Engineer: Which surface does this minibinder cover on its target, a concanavalin A-like lectin/glucanase from Mycosphaerellaceae?

Target sequence: MKSFLLASLLSPLLTYAASPANPFSNYFLIGFADNGPLIRSVTTVLVLPPIDQNQTGFLKVYPELATAFDKGGSVTGTGIALLDDRNPCPNNLQDWCVGARLVFGDAQNSGDYAPAPVGSKLGVSITYDPPSKKHNIAVTVNGKLVSSLPPTSPDNLEVGRAIGFRTQIECQLDPCGTVNKHEYLDTRVVLDKKDMSFGDTAVGNKAKATWKTPDGGLTWTADKIVVEAHTYA

Starting binder, 76 residues: MERVRRIVEEAARRFGLTLESAEEDDNGYVFTLKAPDGGYAIVKVSPRVVAAFKYPEGISVRRVRSLRALIRRELR

The two are predicted to dock like this:
């Protein structure tokens, strides 16, 4: 039991959530090129920002691999701030609630959720497993594994191959307050094949990173991805 | 940026999108395209690549893929 369907809790509240014009403001992305390489793996560390006292809605902050599935596919390690009894972490009204998660069209599955204090290092590791055609998703808090979706999990699904990496701030229900400036540390993206043009696909929107490749375009690294603060109305 | 912007804007119109902004970054141009139902597509054009992605609303992954391919073809 442990799987908690956050999306199902939000359906009745969509009539209150006037999504702002930019619900995904302040992001960094890389990949998504026409005929670009597939991503084999990513690792990154999100330093969880403070949660605004005015955040009484449903706020998510997360790194994500997006797949080429037409109806939307993604694999993530997600931090959730939801300050009432809809929070999937029991007894947690002051911390982030973190977990491994995937999306495949309308389906949304997760590993167990765990509380993570503000300032914790949320480690996210996602690796494609060719035999199963699934992604192995592992989420750590300060180095301790707290959530996963391994290929053997009944909650893991084939969601397609990853074509891009992005950082996300998502206000699913207002009010989300101010998401403070935060960083992703030691991001490492490994491609299925060398592609020296991968770095040219980088786009920051109030977010910055410098990308390097130590091996001729197979592995791409950013020491920091800095995401500027954003205030929702 | 004038030729690139014209190509992107014409391609966007064929997909029912309007150009909302165009910016230059360190190694290319970034275009924000708005769908009438509230979604967005972001298009990055650099000397070697055309990349595009969508916000979750308004535009399917298939349409973004087709838009991206058209822009790459027209830039040749």
């Amino acid at each position: 039991m442990k799987s908690f369907l956050l999306a199902s809790l939000l359906s009745p509240l969509l009539t209150y959530a006037a999504s702002p014009a930019n619900p995904f403001s302040n992001y960094f992305l890389i990949g998504f090129a026409d005929n670009g390489p597939l991503i084999r793996s990513v690792t990154t560390v999100l330093v969880l920002p403070p949660i605004d006292q005015n955040q009484t809605g449903f706020l998510k902050v997360y790194p994500e691999l997006a797949t080429a599935f037409d109806k939307g596919g993604s694999v993530t390690g997600t931090g959730i701030a939801l300050l009432d009894d809809r929070n999937p972490c029991p007894n947690n009204l002051q911390d982030w609630c973190v977990g491994a998660r995937l999306v495949f069209g309308d389906a949304q599955n997760s590993g167990d959720y765990a509380p993570a204090p503000v300032g914790s290092k949320l480690g996210v590791s996602i690796t494609y497993d060719p035999p199963s055609k699934k992604h192995n998703i592992a989420v750590t808090v300060n180095g301790k594994l707290v959530s996963s979706l391994p290929p053997t999990s009944p909650d893991n699904l084939e969601v397609g191959r990853a074509i891009g990496f992005r950082t996300q701030i998502e206000c699913q229900l207002d009010p989300c307050g101010t998401v403070n400036k935060h960083e992703y540390l030691d991001t490492r993206v490994v491609l299925d094949k060398k592609d020296m043009s991968f770095g040219d696909t980088a786009v920051g929107n109030k977010a910055k990173a410098t990308w390097k490749t130590p091996d001729g375009g197979l592995t791409w690294t950013a020491d920091k991805i800095v995401v500027e603060a954003h205030t929702y109305a | 940026m004038e030729r690139v912007r014209r190509i992107v804007e014409e391609a966007a119109r064929r997909f029912g999108l309007t150009l909302e902004s165009a910016e230059e970054d360190d190694n290319g141009y970034v275009f924000t395209l708005k769908a009438p139902d509230g979604g967005y597509a972001i298009v990055k054009v650099s000397p070697r690549v055309v990349a595009a992605f969508k916000y979750p609303e308004g535009i399917s992954v298939r349409r973004v893929r087709s838009l991206r391919a058209l822009i790459r073809r027209e830039l040749r």

Analyst: Its fourth strand pairs, backbone to backbone, with the target loop from Phe32 to Asp34. It also covers the target's hydrophobic Phe24, Tyr27 and Leu29, the stretch from Met196 to Val203, and a loop bearing Asp70. Every structure and binding outcome here is computed, and none comes from measurement.

Engineer: The first trial is Asn27Gln/Val61Ile, in a binder loop and the second helix. What happens?

Analyst: A large predicted loss. Binder Asn27 hydrogen-bonds to target Asp200, and binder Val61 rests against target Ala68 and Asp70. Each swap adds just one carbon, yet the variant has no reliable placement, so its contacts are unknown. The parent sequence, our running best, remains the starting design.

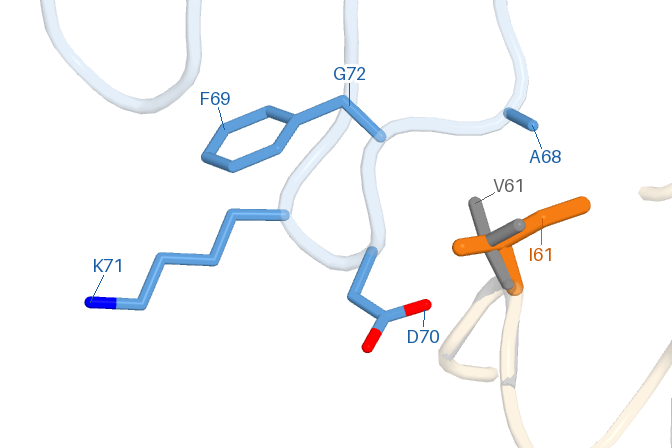
Val61Ile laid onto the parent sequence's pose near target Ala68, Phe69 and Asp70, with the old side chain gray, the new one orange and target residues blue. Throughout, dashed lines are the polar contacts of just the one model drawn; the discussion ignores those that don't recur across predictions.

Engineer: What about Val50Lys, in the fourth strand?

Analyst: The predicted loss is large. Binder Val50 shares a backbone hydrogen bond with target Asp34. Lysine could make that bond too, but no dependable pose emerges. Perhaps the pairing needs a compact, strand-favoring side chain.

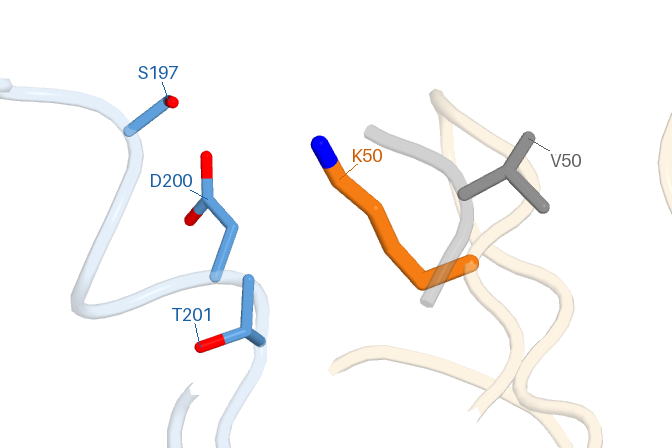
Val50Lys with target Ser197, Asp200 and Thr201.

Engineer: And Asn27Gln/Glu57Ile/Ala69Val, two loop swaps and one in the second helix?

Analyst: That also brings a large predicted loss. Binder Asn27 bonds to target Asp200, whereas binder Glu57 only grazes target Pro23 and Phe24, and binder Ala69 hardly reaches target Asp34. The variant's position is uncertain, and no single swap can be blamed.

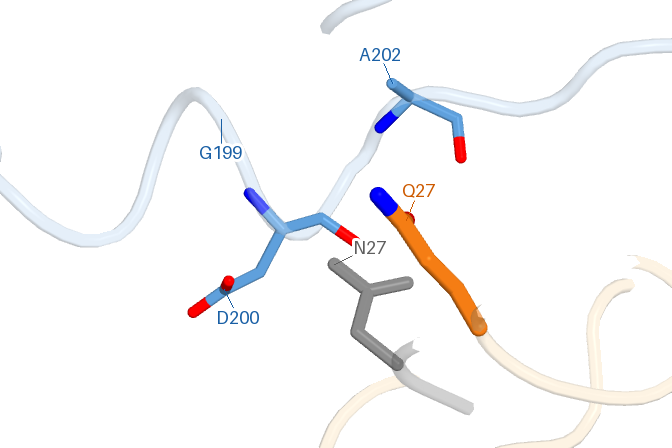
Asn27Gln with target Gly199, Asp200 and Ala202.

Engineer: How does Asn27His/Ala69Asn fare?

Analyst: It gives a large predicted loss, again without a trustworthy pose. Every variant replacing binder Asn27 has suffered, suggesting that its short amide suits target Asp200, though each carries other swaps too.

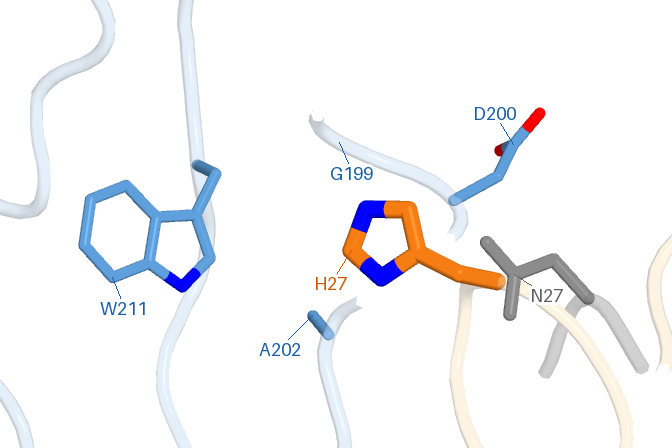
Asn27His with target Gly199, Asp200, Ala202 and Trp211.

Engineer: What comes of Ser46Thr/Tyr55Phe, in the third and fourth strands?

Analyst: A predicted gain, and both swaps enter the parent sequence. Binder Thr46 leans on target Asp200, which serine only brushes. Binder Phe55 gives up tyrosine's hydrogen bond to the target Phe24 backbone but stays against Phe24 and Tyr27. Binder Asn27 also acquires a bond to the target Asp200 backbone. Threonine's methyl may tighten the fit, or a less polar ring may suit the aromatic patch; this trial cannot separate them.

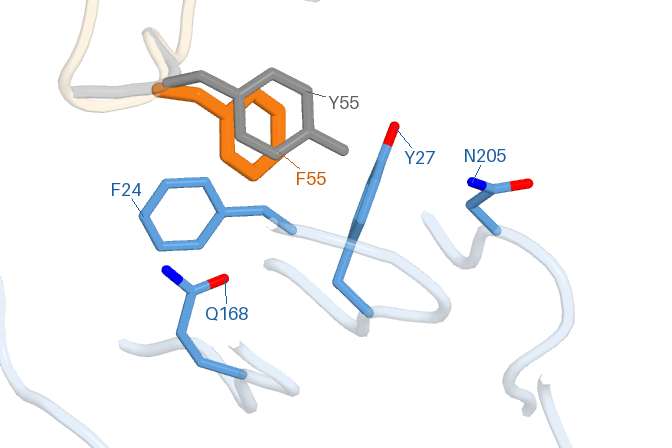
Tyr55Phe with target Phe24, Tyr27 and Gln168.

Engineer: What does Lys44Met do in the third strand?

Analyst: On its own, it causes a large predicted loss. Binder Lys44 hydrogen-bonds to the target backbone at Asp200 and Ala202 while lying against Val203. Methionine offers a long side chain but cannot donate those bonds, which probably explains why the variant cannot be placed reliably.

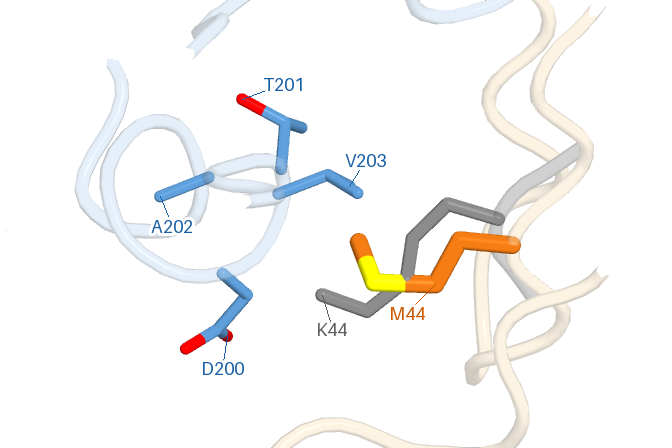
Lys44Met with target Asp200, Thr201, Ala202 and Val203.

Engineer: And Ala51Thr/Phe55Tyr/Val61Ile, across the fourth strand and second helix?

Analyst: Another large predicted loss, with no settled pose. In the parent sequence, Ala51 nestles among target Phe32, Ala33 and Thr201, and binder Val61 now meets target Phe69. The starting design accommodates Tyr55, so crowding from threonine or isoleucine seems the likelier cause.

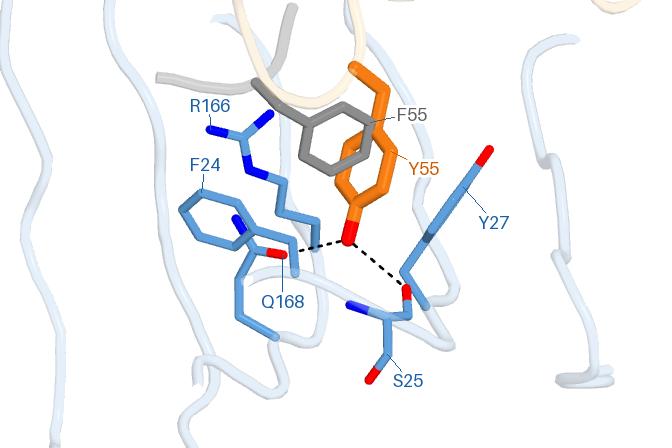
Phe55Tyr with target Phe24, Tyr27, Arg166 and Gln168.

Engineer: How about Val49Tyr, in the fourth strand?

Analyst: Predicted binding is essentially unchanged, so the parent sequence keeps valine. Valine touches target Asp200 and Thr201. Tyrosine keeps Thr201, reaches target Ala33, Gly36, Pro37 and Ser197, and hydrogen-bonds to Asp195. However, binder Arg48 loses its salt bridge to target Asp200 and its bond to the Met196 backbone, while binder Asn27 trades its bond to Asp200 for simple contact. These changes appear to cancel.

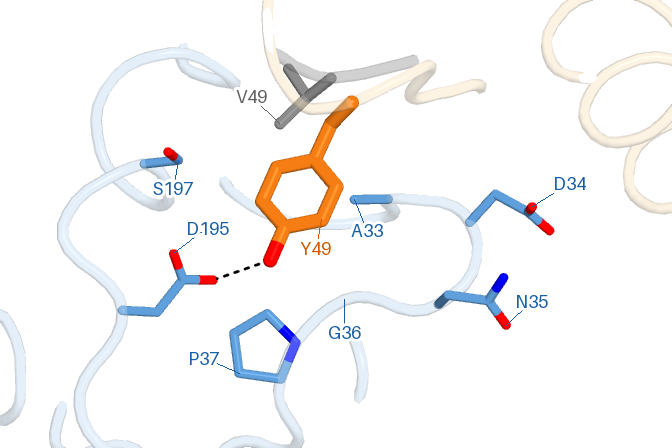
Val49Tyr with target Ala33, Gly36, Pro37, Asp195 and Ser197.

Engineer: Further along that strand, what does Lys54Pro give?

Analyst: It yields a predicted gain and joins the parent sequence. Binder Lys54 by now only skims target Arg166, whereas proline's backbone hydrogen-bonds to it and the ring sits against target Phe32. Binder Phe53 picks up target Ile30, and the binder Arg62 backbone bonds to target Asp70, though binder Arg72 loses a bond to the target Asp34 backbone. Proline's rigidity may hold the strand in a shape that fits.

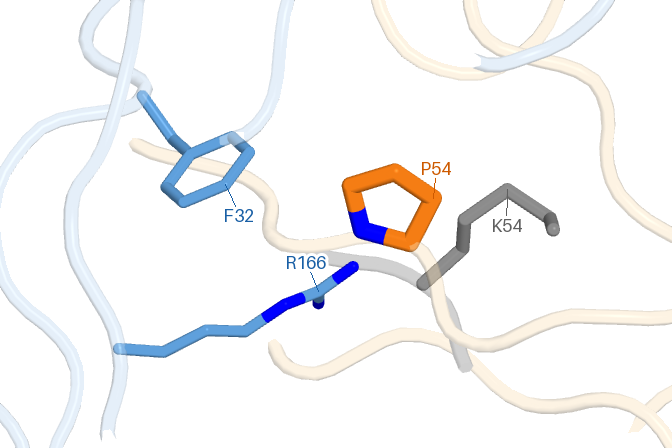
Lys54Pro with target Phe32 and Arg166.

Engineer: What about Arg48Glu/Arg68His, in a loop and the second helix?

Analyst: Together they produce a large predicted loss. Binder Arg48 bonds to the target Met196 backbone, touches Ser197 and forms a salt bridge with Asp200. Glutamate scarcely reaches that patch, plausibly repelled by the aspartate. Binder His68 keeps arginine's bond to the target Phe32 backbone and still touches Asp34, but loses the salt bridge there and the contact with Ala33.

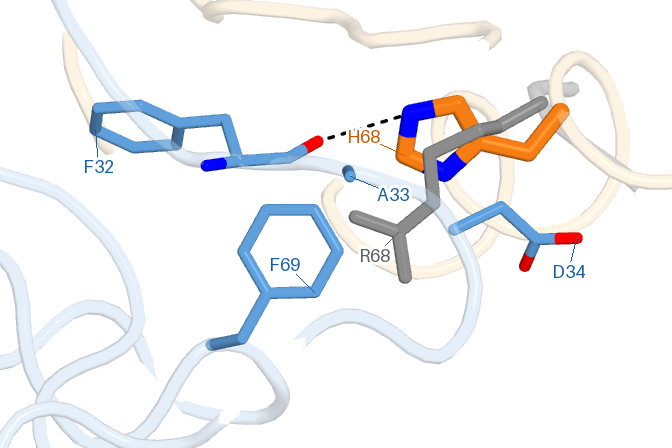
Arg68His with target Phe32, Ala33 and Asp34.

Engineer: And Ile42Met/Arg68Gln, in the third strand and second helix?

Analyst: Here too the predicted loss is large. Binder Ile42 covers target Tyr27 and Leu29, while methionine meets only Tyr27. Binder Gln68, like histidine, keeps the bond to target Phe32 but lacks the Asp34 salt bridge and Ala33 contact. Binder Ala51 also parts from target Ala33, and binder Phe53 from target Ile30. Looser hydrophobic packing may be responsible, arising from either swap.

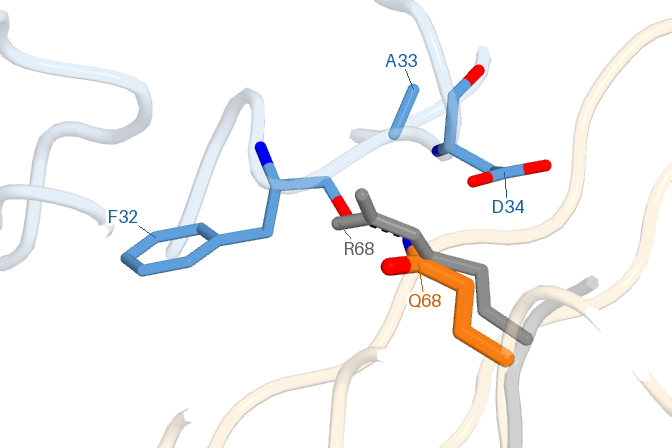
Arg68Gln with target Phe32, Ala33 and Asp34.

Engineer: How does Arg65Phe/Arg68Met/Arg72Lys do, all in the second helix?

Analyst: This is a predicted gain, and all three carry forward. Binder Arg65 is only loosely near target Asp34 and Ala68, but phenylalanine finds a hydrophobic partner in target Ile163. Binder Met68 gives up the bond to target Phe32 and the Asp34 salt bridge, yet stays against Ala33 and Asp34. Binder Lys72 preserves its position's salt bridge to Asp34. Position 68 therefore need not be charged in this setting, and covering Ala33 may matter more, although no swap is isolated.

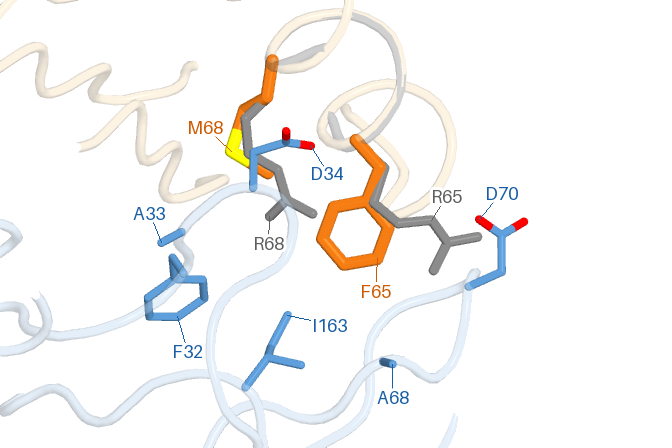
Arg68Met and Arg65Phe with target Phe32, Ala33, Asp34 and Ile163.

Engineer: What follows from Lys44Glu/Val50Leu/Phe65Val?

Analyst: A large predicted loss, leaving no credible pose. Glutamate cannot donate binder Lys44's hydrogen bonds and brings negative charge toward target Asp200. Leucine might disturb the pairing with target Asp34, and valine may fall short of target Ile163. The earlier Lys44Met result makes the glutamate a strong suspect.

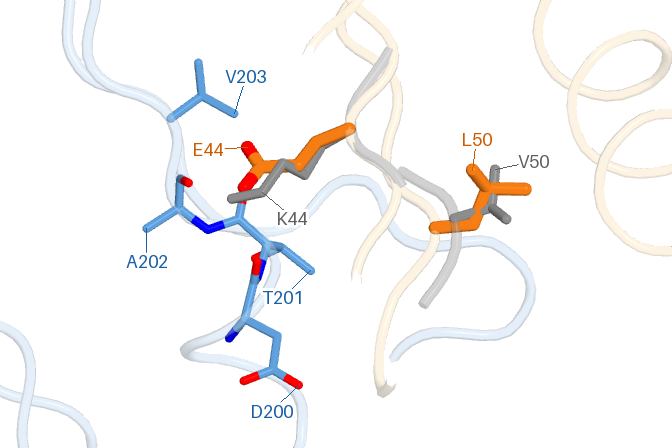
Lys44Glu and Val50Leu laid onto the parent sequence's pose, with target Asp200, Thr201, Ala202 and Val203.

Engineer: And Phe55Trp/Arg62Leu, in the fourth strand and second helix?

Analyst: The pair incurs a large predicted loss. Binder Phe55 spans target Phe24, Tyr27 and Leu29, while tryptophan touches only Phe24, perhaps because it is too bulky to seat. Binder Leu62 still meets target Asp70 but cannot form arginine's salt bridge. Either change could account for the result.

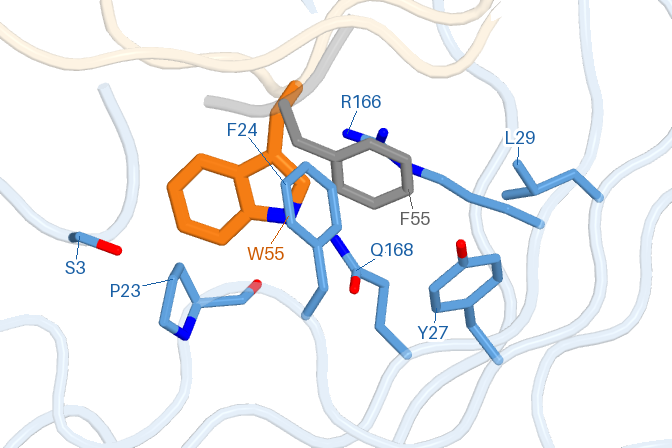
Phe55Trp with target Phe24, Tyr27 and Leu29.

Engineer: What does Lys72His do in the second helix?

Analyst: It leads to a predicted loss, so lysine stays. The salt bridge to target Asp34 becomes a hydrogen bond. Histidine is shorter and mostly neutral, which likely makes it a weaker partner for the carboxylate.

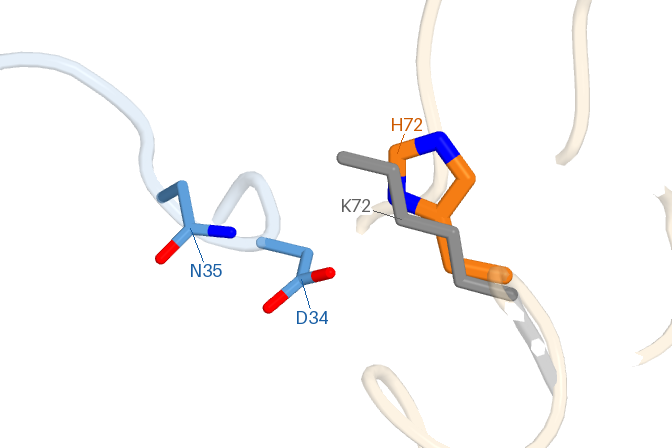
Lys72His with target Asp34 and Asn35.

Engineer: Which design comes out best overall?

Analyst: The one carrying Ser46Thr/Lys54Pro/Tyr55Phe/Arg65Phe/Arg68Met/Arg72Lys. It shows a large predicted gain over the start, and its interface is modelled with confidence.

Final sequence: MERVRRIVEEAARRFGLTLESAEEDDNGYVFTLKAPDGGYAIVKVTPRVVAAFPFPEGISVRRVFSLMALIKRELR

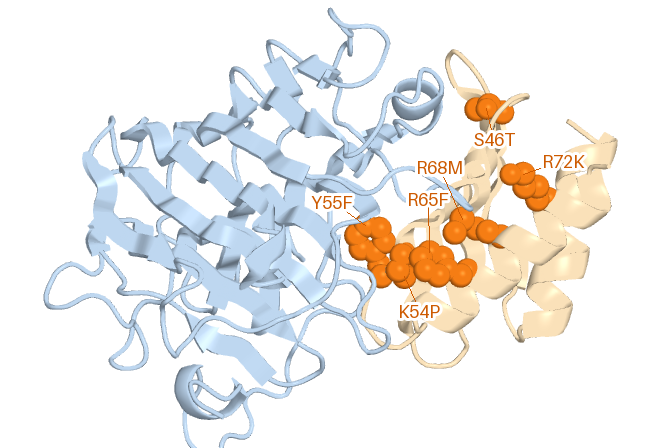
The whole final complex, with the target pale blue, the binder pale orange and side chains that differ from the start as orange spheres.

Engineer: So what does this target want from a binder?

Analyst: The predictions favor a strand paired with target Phe32 and Asp34 through binder Ala52 and Val50, with small Ala51 between them and proline at 54. For the target's Phe24, Tyr27 and Leu29 patch, they favor well-fitting hydrophobic side chains, here binder Ile42, Phe53 and Phe55. Nonpolar binder Phe65 and Met68 appear to suit target Ile163 and Ala33, though that evidence comes from combined swaps.

Around target Asp200, the favored binder residues are hydrogen-bond donors and positive charges: most clearly Lys44, and probably Asn27 and Arg48. Target Asp34 prefers a cation at binder position 72, and target Asp70 may want one at 62.

Single swaps argue against methionine at binder position 44, lysine at 50 and histidine at 72. Combined swaps caution against acidic residues near target Asp200, extra bulk at binder positions 51, 55 and 61, and histidine or glutamine at 68. Added contacts may bring no predicted gain when they displace existing ones.